# Side-chain swaps in an antibody Fv against ribosomal protein eL8

The target is eL8, a protein of the large ribosomal subunit. Its site combines a helical surface, bearing glutamates and neighbouring tyrosines, with nearby loops and the N-terminal tail.

Target sequence: MEKSYVKFETPEDVSQKALDLVESSYRTGKVKKGTNEVIKSIERGESKLVVIAEDVNPPEVVYYLPSLCEDKKVPYVYVKKKADLGSKVGIASAASVSIVDYGKNEELYKSIVSALEQIKK

Starting Fv: VH: QVQLVQSGAEVKKPGASVKVSCKAFGYTFTDNSIHWVRQAPGQGLEWVGWILPLRGFTRYAQKFQGRVTMTRDTSISTAYMELSRLRSDDTAVYYCARRSLDDDYGGVSWGQGTMVTVSS VL: DIQMTQSPSSVSASVGDRVTIACQASQYINDYLNWYQQRPGKAPQLLIYKADSLESGVPSRFSGSGSGTDFTLTINSLQPEDFATYYCQQDDDVPYTFGGGTKLEIK

The two are predicted to dock like this:
């Protein structure tokens, strides 16, 4: 059963690109992790991409992230497991991550955003 | 160390409104959700809704939509639940409960409950 | 809404007994199920979260099992303080519904 905060199906290759971008942005750029820090980055206009895990419990942790991202014109994308997302940022699990600065990874970033634009049509 | 302290018992007439408060201690108020749960005398638990205090996002059970409003004042770490157009079957103990928004799951803490009696 | 069916509605048992309480969800909820204990006149307290994880400070005689739609709370070696009502609750999706409760009476 898909959770109510999952607004669209993300192809597996796009999810993998998102995980790769999170990992490289963690090493060479700037990411925010934790629900409140992710929300703050969106509200402050700092966020370039928000990555949300599909297996978050309780759902209220990430419930309003899709709506907030849409209000602020921030792209967002899903990955299947919070454990996979967390491993990319040096913790056991992460419900969401905000990429603030992708560093030298602009081509990967643009690839993800382009794919998301096609999905949302 | 986590403690939720609720306002005192209320007696209301049908058609009135009630506003219950829930003051939080011992944790970062804006990093946790607040849930409201009620229990009619001799009955089970019924989820009313939640509020996310950082921005005031709310979600209500459908049966309360249009009659319940959940708010908060972050400057005093206090959540509120207001229920309007009261009926006799709204008589219940109303609990607030704190739940962590971290992936560290568990750590649910409950207030002591507030009895709301609706009678003529 | 996800309906939670709890059984039995009541049970009488003796100190030292093993008691099992069942909870069934109306749809697949993975392991997003909590168990609460409510002693008379008190607020509920979390015992088990995520189907089988014991909350800090809860005695090890409590255990949970199950996934999907069928879940079980087990109390091994029942103690006098376990006289209470037990509720399951799903937190897979709103509204976060509770089971009807199981009243445990100690003989």

All structures and outcomes here are computed, so statements about binding describe modelled interfaces untested by experiment. HC and LC mark the binder's heavy and light chains, each numbered sequentially rather than by an antibody scheme. Every design is made from the baseline, the best sequence so far, and compared with it.

## Design 1: LC Tyr96His

LC Tyr96, in CDR-L3, rests against target Pro59 and Glu60 and hydrogen-bonds to the glutamate. With histidine, predicted binding is about the same, and the baseline stays. The smaller ring keeps the Pro59 contact and the hydrogen bond, so the lost packing against Glu60 seems to matter little.

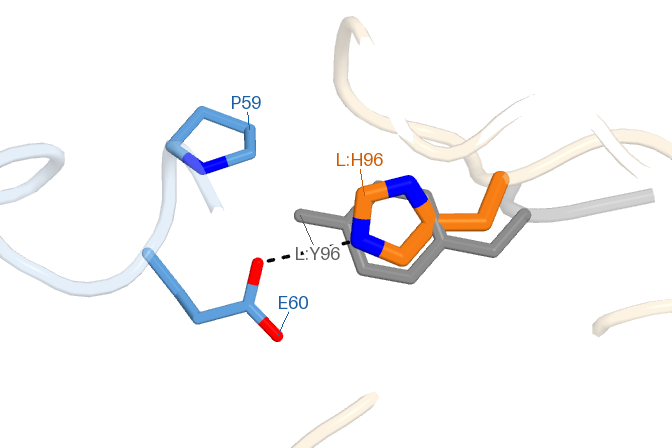
LC Tyr96His beside target Pro59 and Glu60, with the old side chain gray, the new one orange and target residues blue. In every panel, a dashed line is a polar contact in that particular model; the text goes by what most predictions agree on, which may be fewer bonds.

## Design 2: HC Thr30Leu

HC Thr30, in CDR-H1, only grazes target Asn36. The swap is neutral in silico and is not kept. Leucine is just as marginal a contact, suggesting that this position lies outside the working interface.

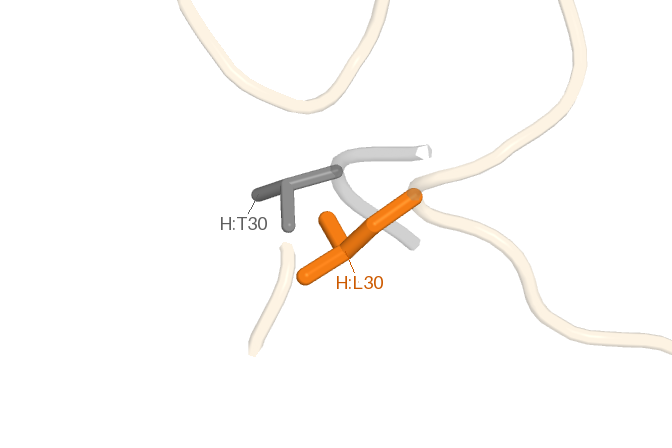
HC Thr30Leu, with no target residue near enough to draw.

## Design 3: HC Leu101Tyr

HC Leu101, in CDR-H3, lies against target Glu60 and Val61. Tyrosine brings no appreciable predicted change, so leucine stays. The ring packs against Val61 alone, and its extra bulk and hydroxyl apparently find no use.

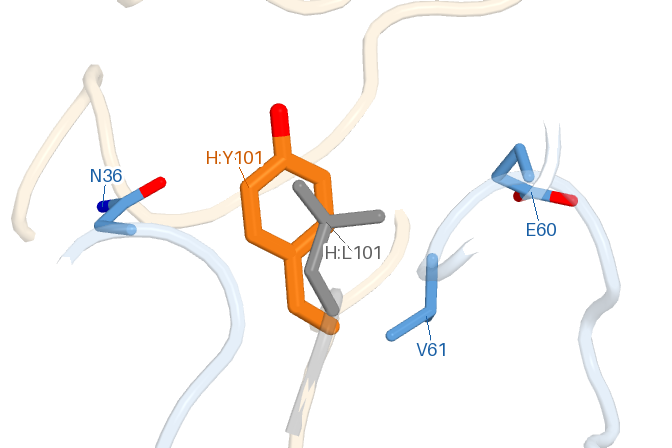
HC Leu101Tyr with target Asn36, Glu60 and Val61.

## Design 4: HC Arg55Val/Arg99Phe

HC Arg55, in CDR-H2, leans on target Glu43 and forms a salt bridge with it, while HC Arg99, in CDR-H3, meets target Pro58. The pair of swaps gives a large predicted loss and is dropped. The Fv can no longer be placed reliably on the target. Removing positive charges from an acidic site is a plausible cause, but neither swap can be blamed individually.

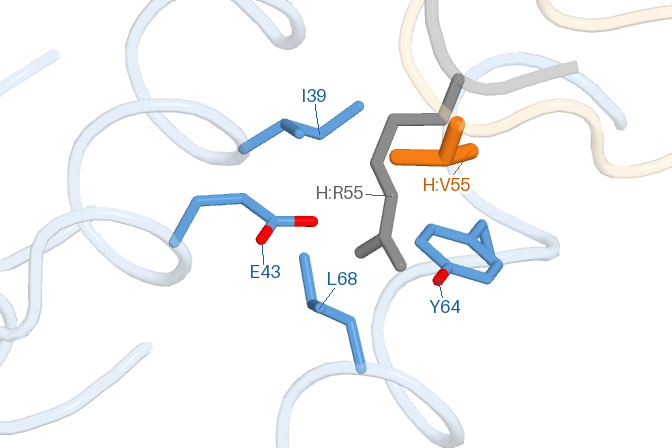
HC Arg55Val with target Ile39, Glu43, Tyr64 and Leu68.

## Design 5: LC Asp91Thr

LC Asp91, in CDR-L3, makes only glancing contact with target Asn57 and Pro59. Threonine is predicted to boost binding and enters the baseline. The position now makes a backbone hydrogen bond to target Asn57. Elsewhere, HC Arg55 gains packing with target Ile39, LC Gln27 with target Met1 and LC Asp93 with target Ser4, while HC Asp31 loses its hydrogen bond to target Asn36. Shedding a poorly paired charge may let the loop settle closer.

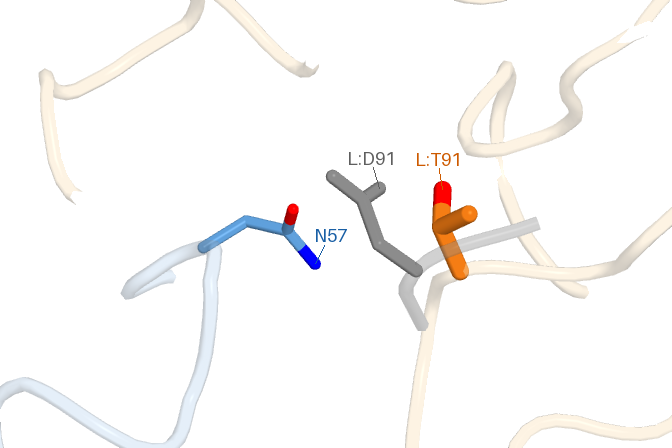
LC Asp91Thr next to target Asn57.

## Design 6: LC Tyr96Pro

LC Tyr96 still contacts target Pro59 and Glu60, donating a hydrogen bond to the latter. The proline design runs level with the baseline in silico and is set aside. Proline makes no consistent target contact, but the heavy chain gains some, including a hydrogen bond from HC Trp50 to target Tyr64. These may compensate for the missing ring.

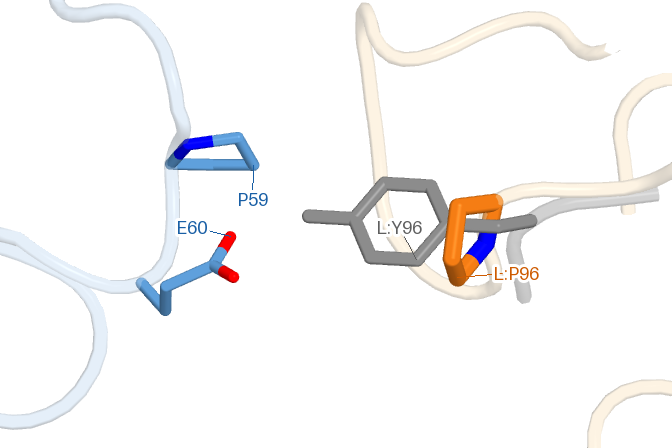
LC Tyr96Pro with target Pro59 and Glu60.

## Design 7: HC Trp50Lys

HC Trp50, in CDR-H2, presses against target Glu60 and Tyr63. Lysine is predicted to diminish binding sharply and is rejected. No dependable model of the complex emerges. Although lysine could in principle pair with the glutamate, a thin, flexible chain probably cannot replace the broad indole surface.

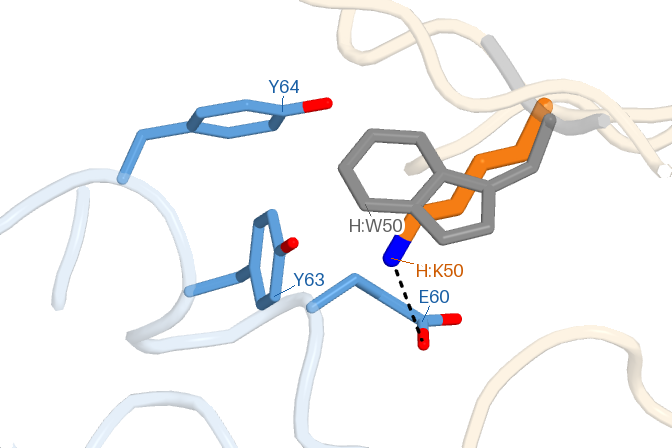
HC Trp50Lys among target Glu60, Tyr63 and Tyr64.

## Design 8: HC Arg59Lys

HC Arg59, in CDR-H2, lies along target Tyr63 and hydrogen-bonds to it. The lysine design outperforms the baseline in silico and replaces it. Lysine keeps the same interactions, and HC Arg55 picks up a hydrogen bond to target Asn36. The local contacts do not explain the gain, though a slimmer side chain may fit more easily.

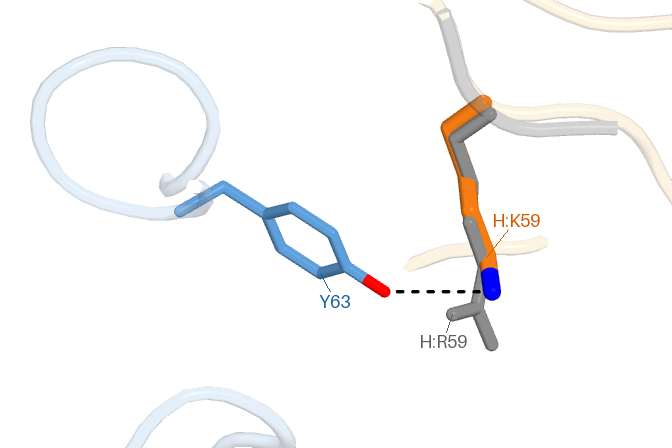
HC Arg59Lys beside target Tyr63.

## Design 9: HC Phe57Gln

HC Phe57, in CDR-H2, spans target Ile39 and Tyr64. Predicted binding holds steady with glutamine, and the baseline is unchanged. Glutamine gives up Ile39 but still lies against Tyr64, perhaps using its flat amide in place of the ring.

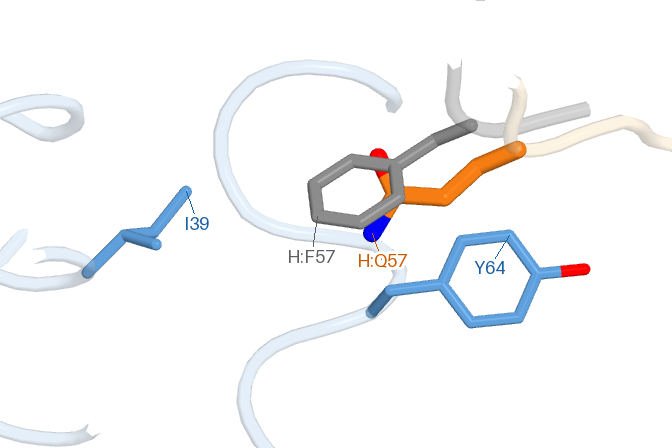
HC Phe57Gln with target Ile39 and Tyr64.

## Design 10: HC Phe57Leu

The same HC Phe57, touching target Ile39 and Tyr64, now becomes leucine. This design underperforms in silico and is discarded. Like glutamine, leucine retains only Tyr64, so losing Ile39 cannot by itself account for the result. Its branched shape may suit the tyrosine less well than a planar group does.

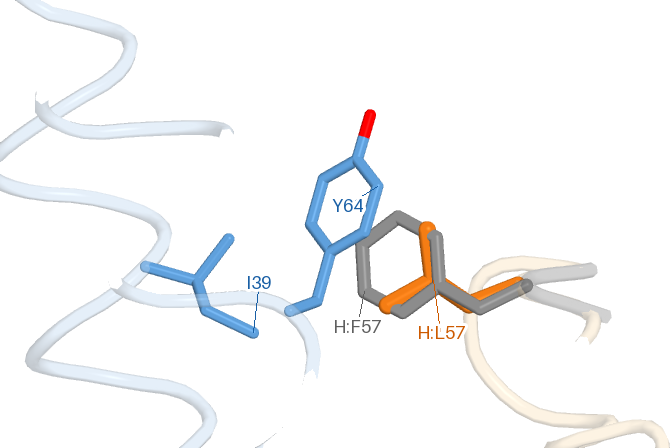
HC Phe57Leu with target Ile39 and Tyr64.

## Design 11: LC Asp93Met

LC Asp93, in CDR-L3, nestles against target Lys3 and Ser4, hydrogen-bonding to the serine's backbone and side chain. A large predicted loss follows, and aspartate stays. The Fv's placement becomes too uncertain to read contacts from. Methionine presumably cannot supply the polar interactions that hold the target's tail.

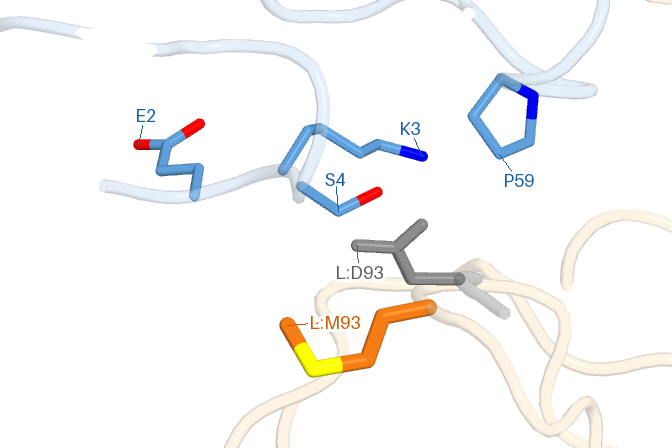
LC Asp93Met with target Glu2, Lys3, Ser4 and Pro59.

## Design 12: LC Asp93Gln

Glutamine replaces LC Asp93, which packs with target Lys3 and Ser4 and hydrogen-bonds to the serine. The design underperforms by a wide margin in silico and is dropped. Glutamine trades those contacts for a hydrogen bond to the backbone of target Glu2. Polarity alone seems insufficient when the side chain is longer and uncharged.

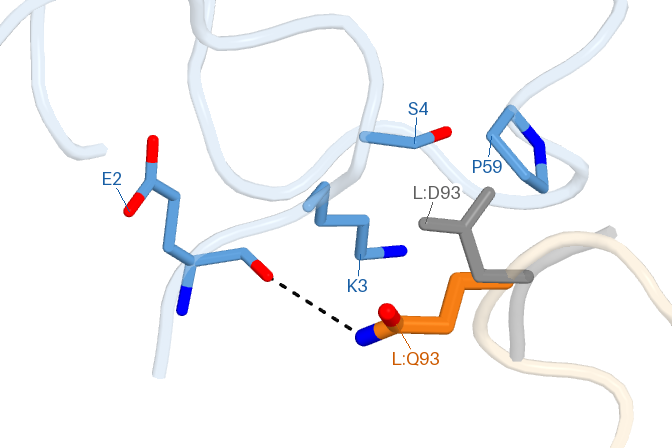
LC Asp93Gln with target Glu2, Lys3, Ser4 and Pro59.

## Design 13: HC Ser100Tyr

HC Ser100, in CDR-H3, just brushes target Pro58. The prediction hardly moves, so serine is retained. Despite its size, tyrosine engages Pro58 no more closely, which suggests that the side chain points away from the target.

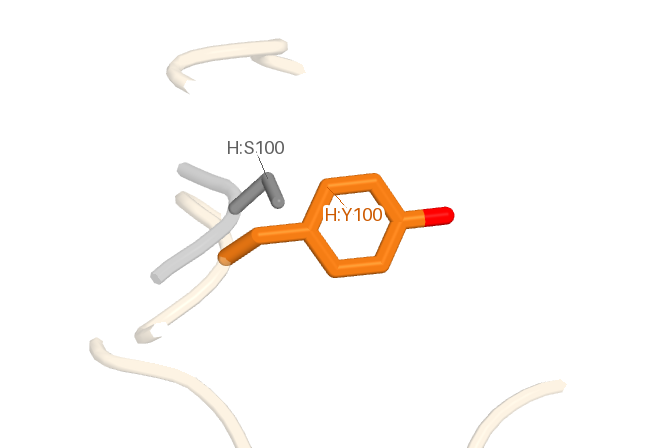
HC Ser100Tyr, with no target residue within drawing distance.

## Design 14: LC Asp93Asn

LC Asp93, seated against target Lys3 and hydrogen-bonded to target Ser4, becomes its neutral amide counterpart. The swap is predicted to diminish binding greatly and is not carried forward. Asparagine keeps only the bond to the Ser4 backbone. Because it nearly matches aspartate in size, the carboxylate is the likely requirement, and methionine and glutamine lack it too.

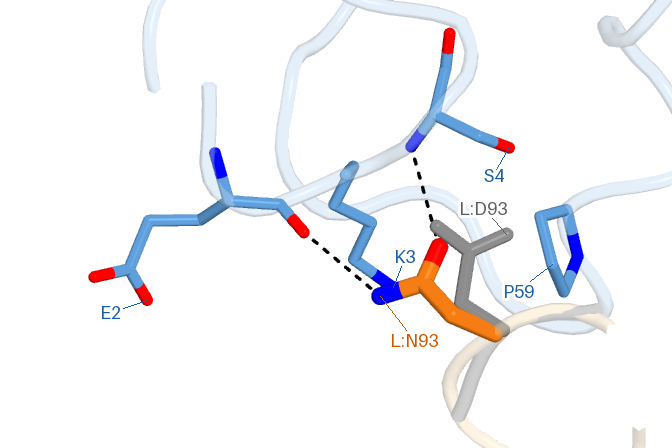
LC Asp93Asn with target Glu2, Lys3, Ser4 and Pro59.

## Design 15: LC Asp92Ser

LC Asp92, in CDR-L3, holds target Lys3 through a salt bridge and a backbone hydrogen bond. Serine roughly ties with the baseline in silico and is not adopted. The backbone bond survives without the salt bridge, which may contribute little because it is exposed to water.

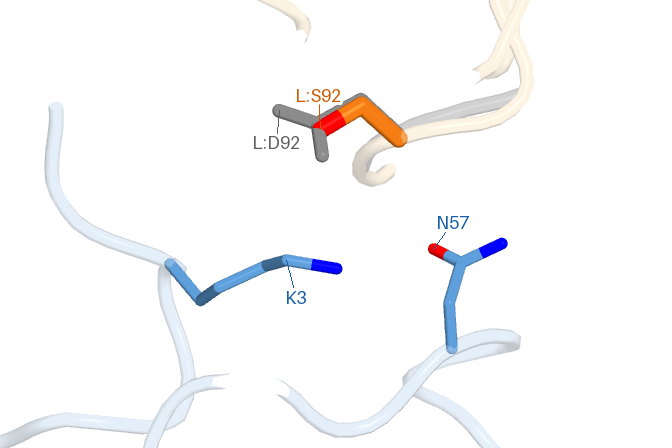
LC Asp92Ser with target Lys3 and Asn57.

## Design 16: HC Lys59Phe/Asp103Leu

HC Lys59 packs against and hydrogen-bonds to target Tyr63, while HC Asp103, in CDR-H3, forms a salt bridge with target Lys82. Together the swaps yield a predicted gain, and both join the baseline.

HC Phe59 keeps the Tyr63 packing without the hydrogen bond, and HC Leu103 tucks against target Val61, Lys82 and Ala95. Target Tyr64 gains packing from HC Trp50 and a backbone hydrogen bond from HC Thr58, and HC Asp104 bonds to target Asn57 backbone to backbone. Covering nonpolar surface probably outweighs the lost polar interactions, though the share due to each swap is unknown.

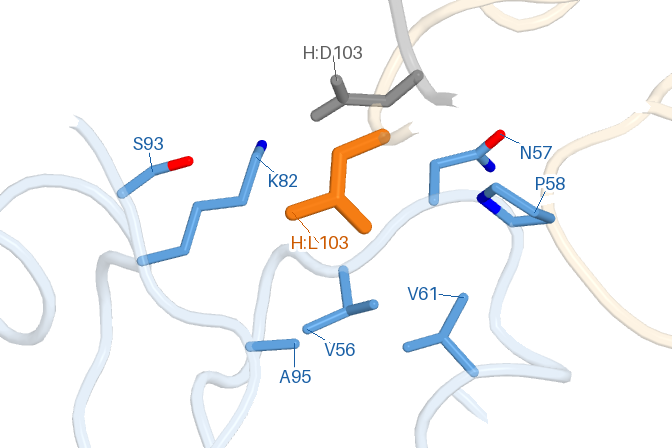
HC Asp103Leu with nearby target residues, including Asn57, Val61, Lys82 and Ala95.

## Design 17: LC Gln27Tyr

LC Gln27, in CDR-L1, scarcely reaches target Met1. Predicted binding is essentially unchanged, and glutamine remains. Tyrosine adds a hydrogen bond to the Met1 backbone, possibly worth little at a mobile chain end.

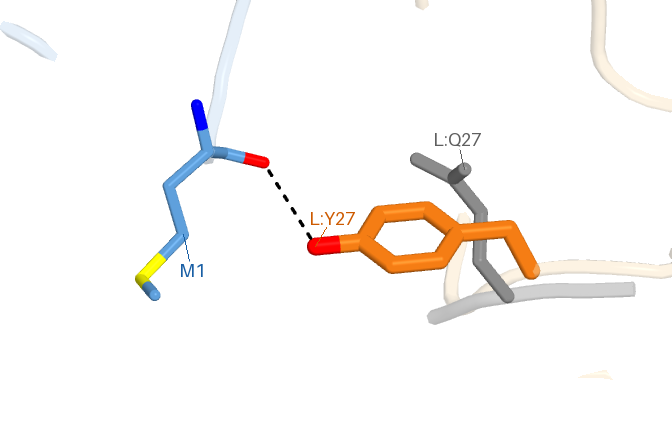
LC Gln27Tyr beside target Met1.

## LC Asp91Thr with HC Arg59Phe/Asp103Leu

Design 16 is the overall best and far outperforms the starting Fv in silico, with a confidently modelled interface. It carries LC Asp91Thr and HC Arg59Phe/Asp103Leu, the phenylalanine arriving by way of lysine.

Final Fv: VH: QVQLVQSGAEVKKPGASVKVSCKAFGYTFTDNSIHWVRQAPGQGLEWVGWILPLRGFTFYAQKFQGRVTMTRDTSISTAYMELSRLRSDDTAVYYCARRSLDLDYGGVSWGQGTMVTVSS VL: DIQMTQSPSSVSASVGDRVTIACQASQYINDYLNWYQQRPGKAPQLLIYKADSLESGVPSRFSGSGSGTDFTLTINSLQPEDFATYYCQQTDDVPYTFGGGTKLEIK

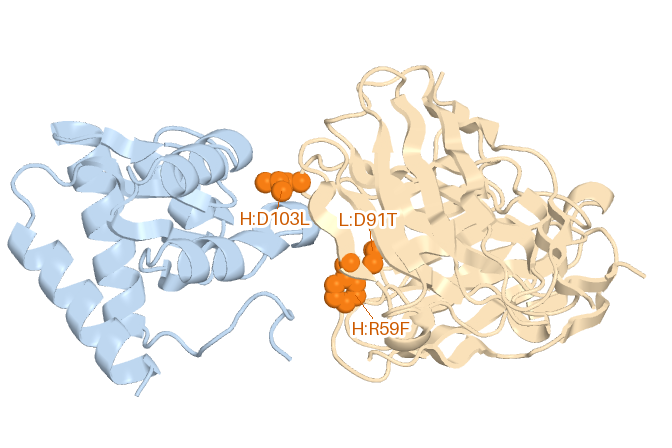
The whole final complex, with the target pale blue, the binder pale orange and side chains that differ from the start as orange spheres.

## What eL8 wants from a binder

The predictions favor aromatic and aliphatic packing around target Glu60, Tyr63 and Tyr64. HC Trp50 spans this patch, with HC Phe59 against Tyr63 and HC Phe57 against Tyr64, where glutamine also serves. Target Glu60 finds polar partners in HC His35, HC Arg99 and the replaceable LC Tyr96, while HC Arg55 pairs with target Glu43. In the best model, HC Leu101 and Leu103 cover target Val61, and HC Asp104 supplies a salt bridge to target Lys82.

On the light chain, the models prefer threonine to aspartate at LC 91, beside target Asn57, and strongly favor aspartate at LC 93, against target Lys3 and Ser4. The charge at LC 92 appears dispensable, and larger residues at the peripheral HC 30, HC 100 and LC 27 bring no predicted benefit. The swaps to avoid, by these predictions, are those that remove the LC Asp93 carboxylate, put lysine at HC 50 or leucine at HC 57, or make HC Arg55 and Arg99 hydrophobic together.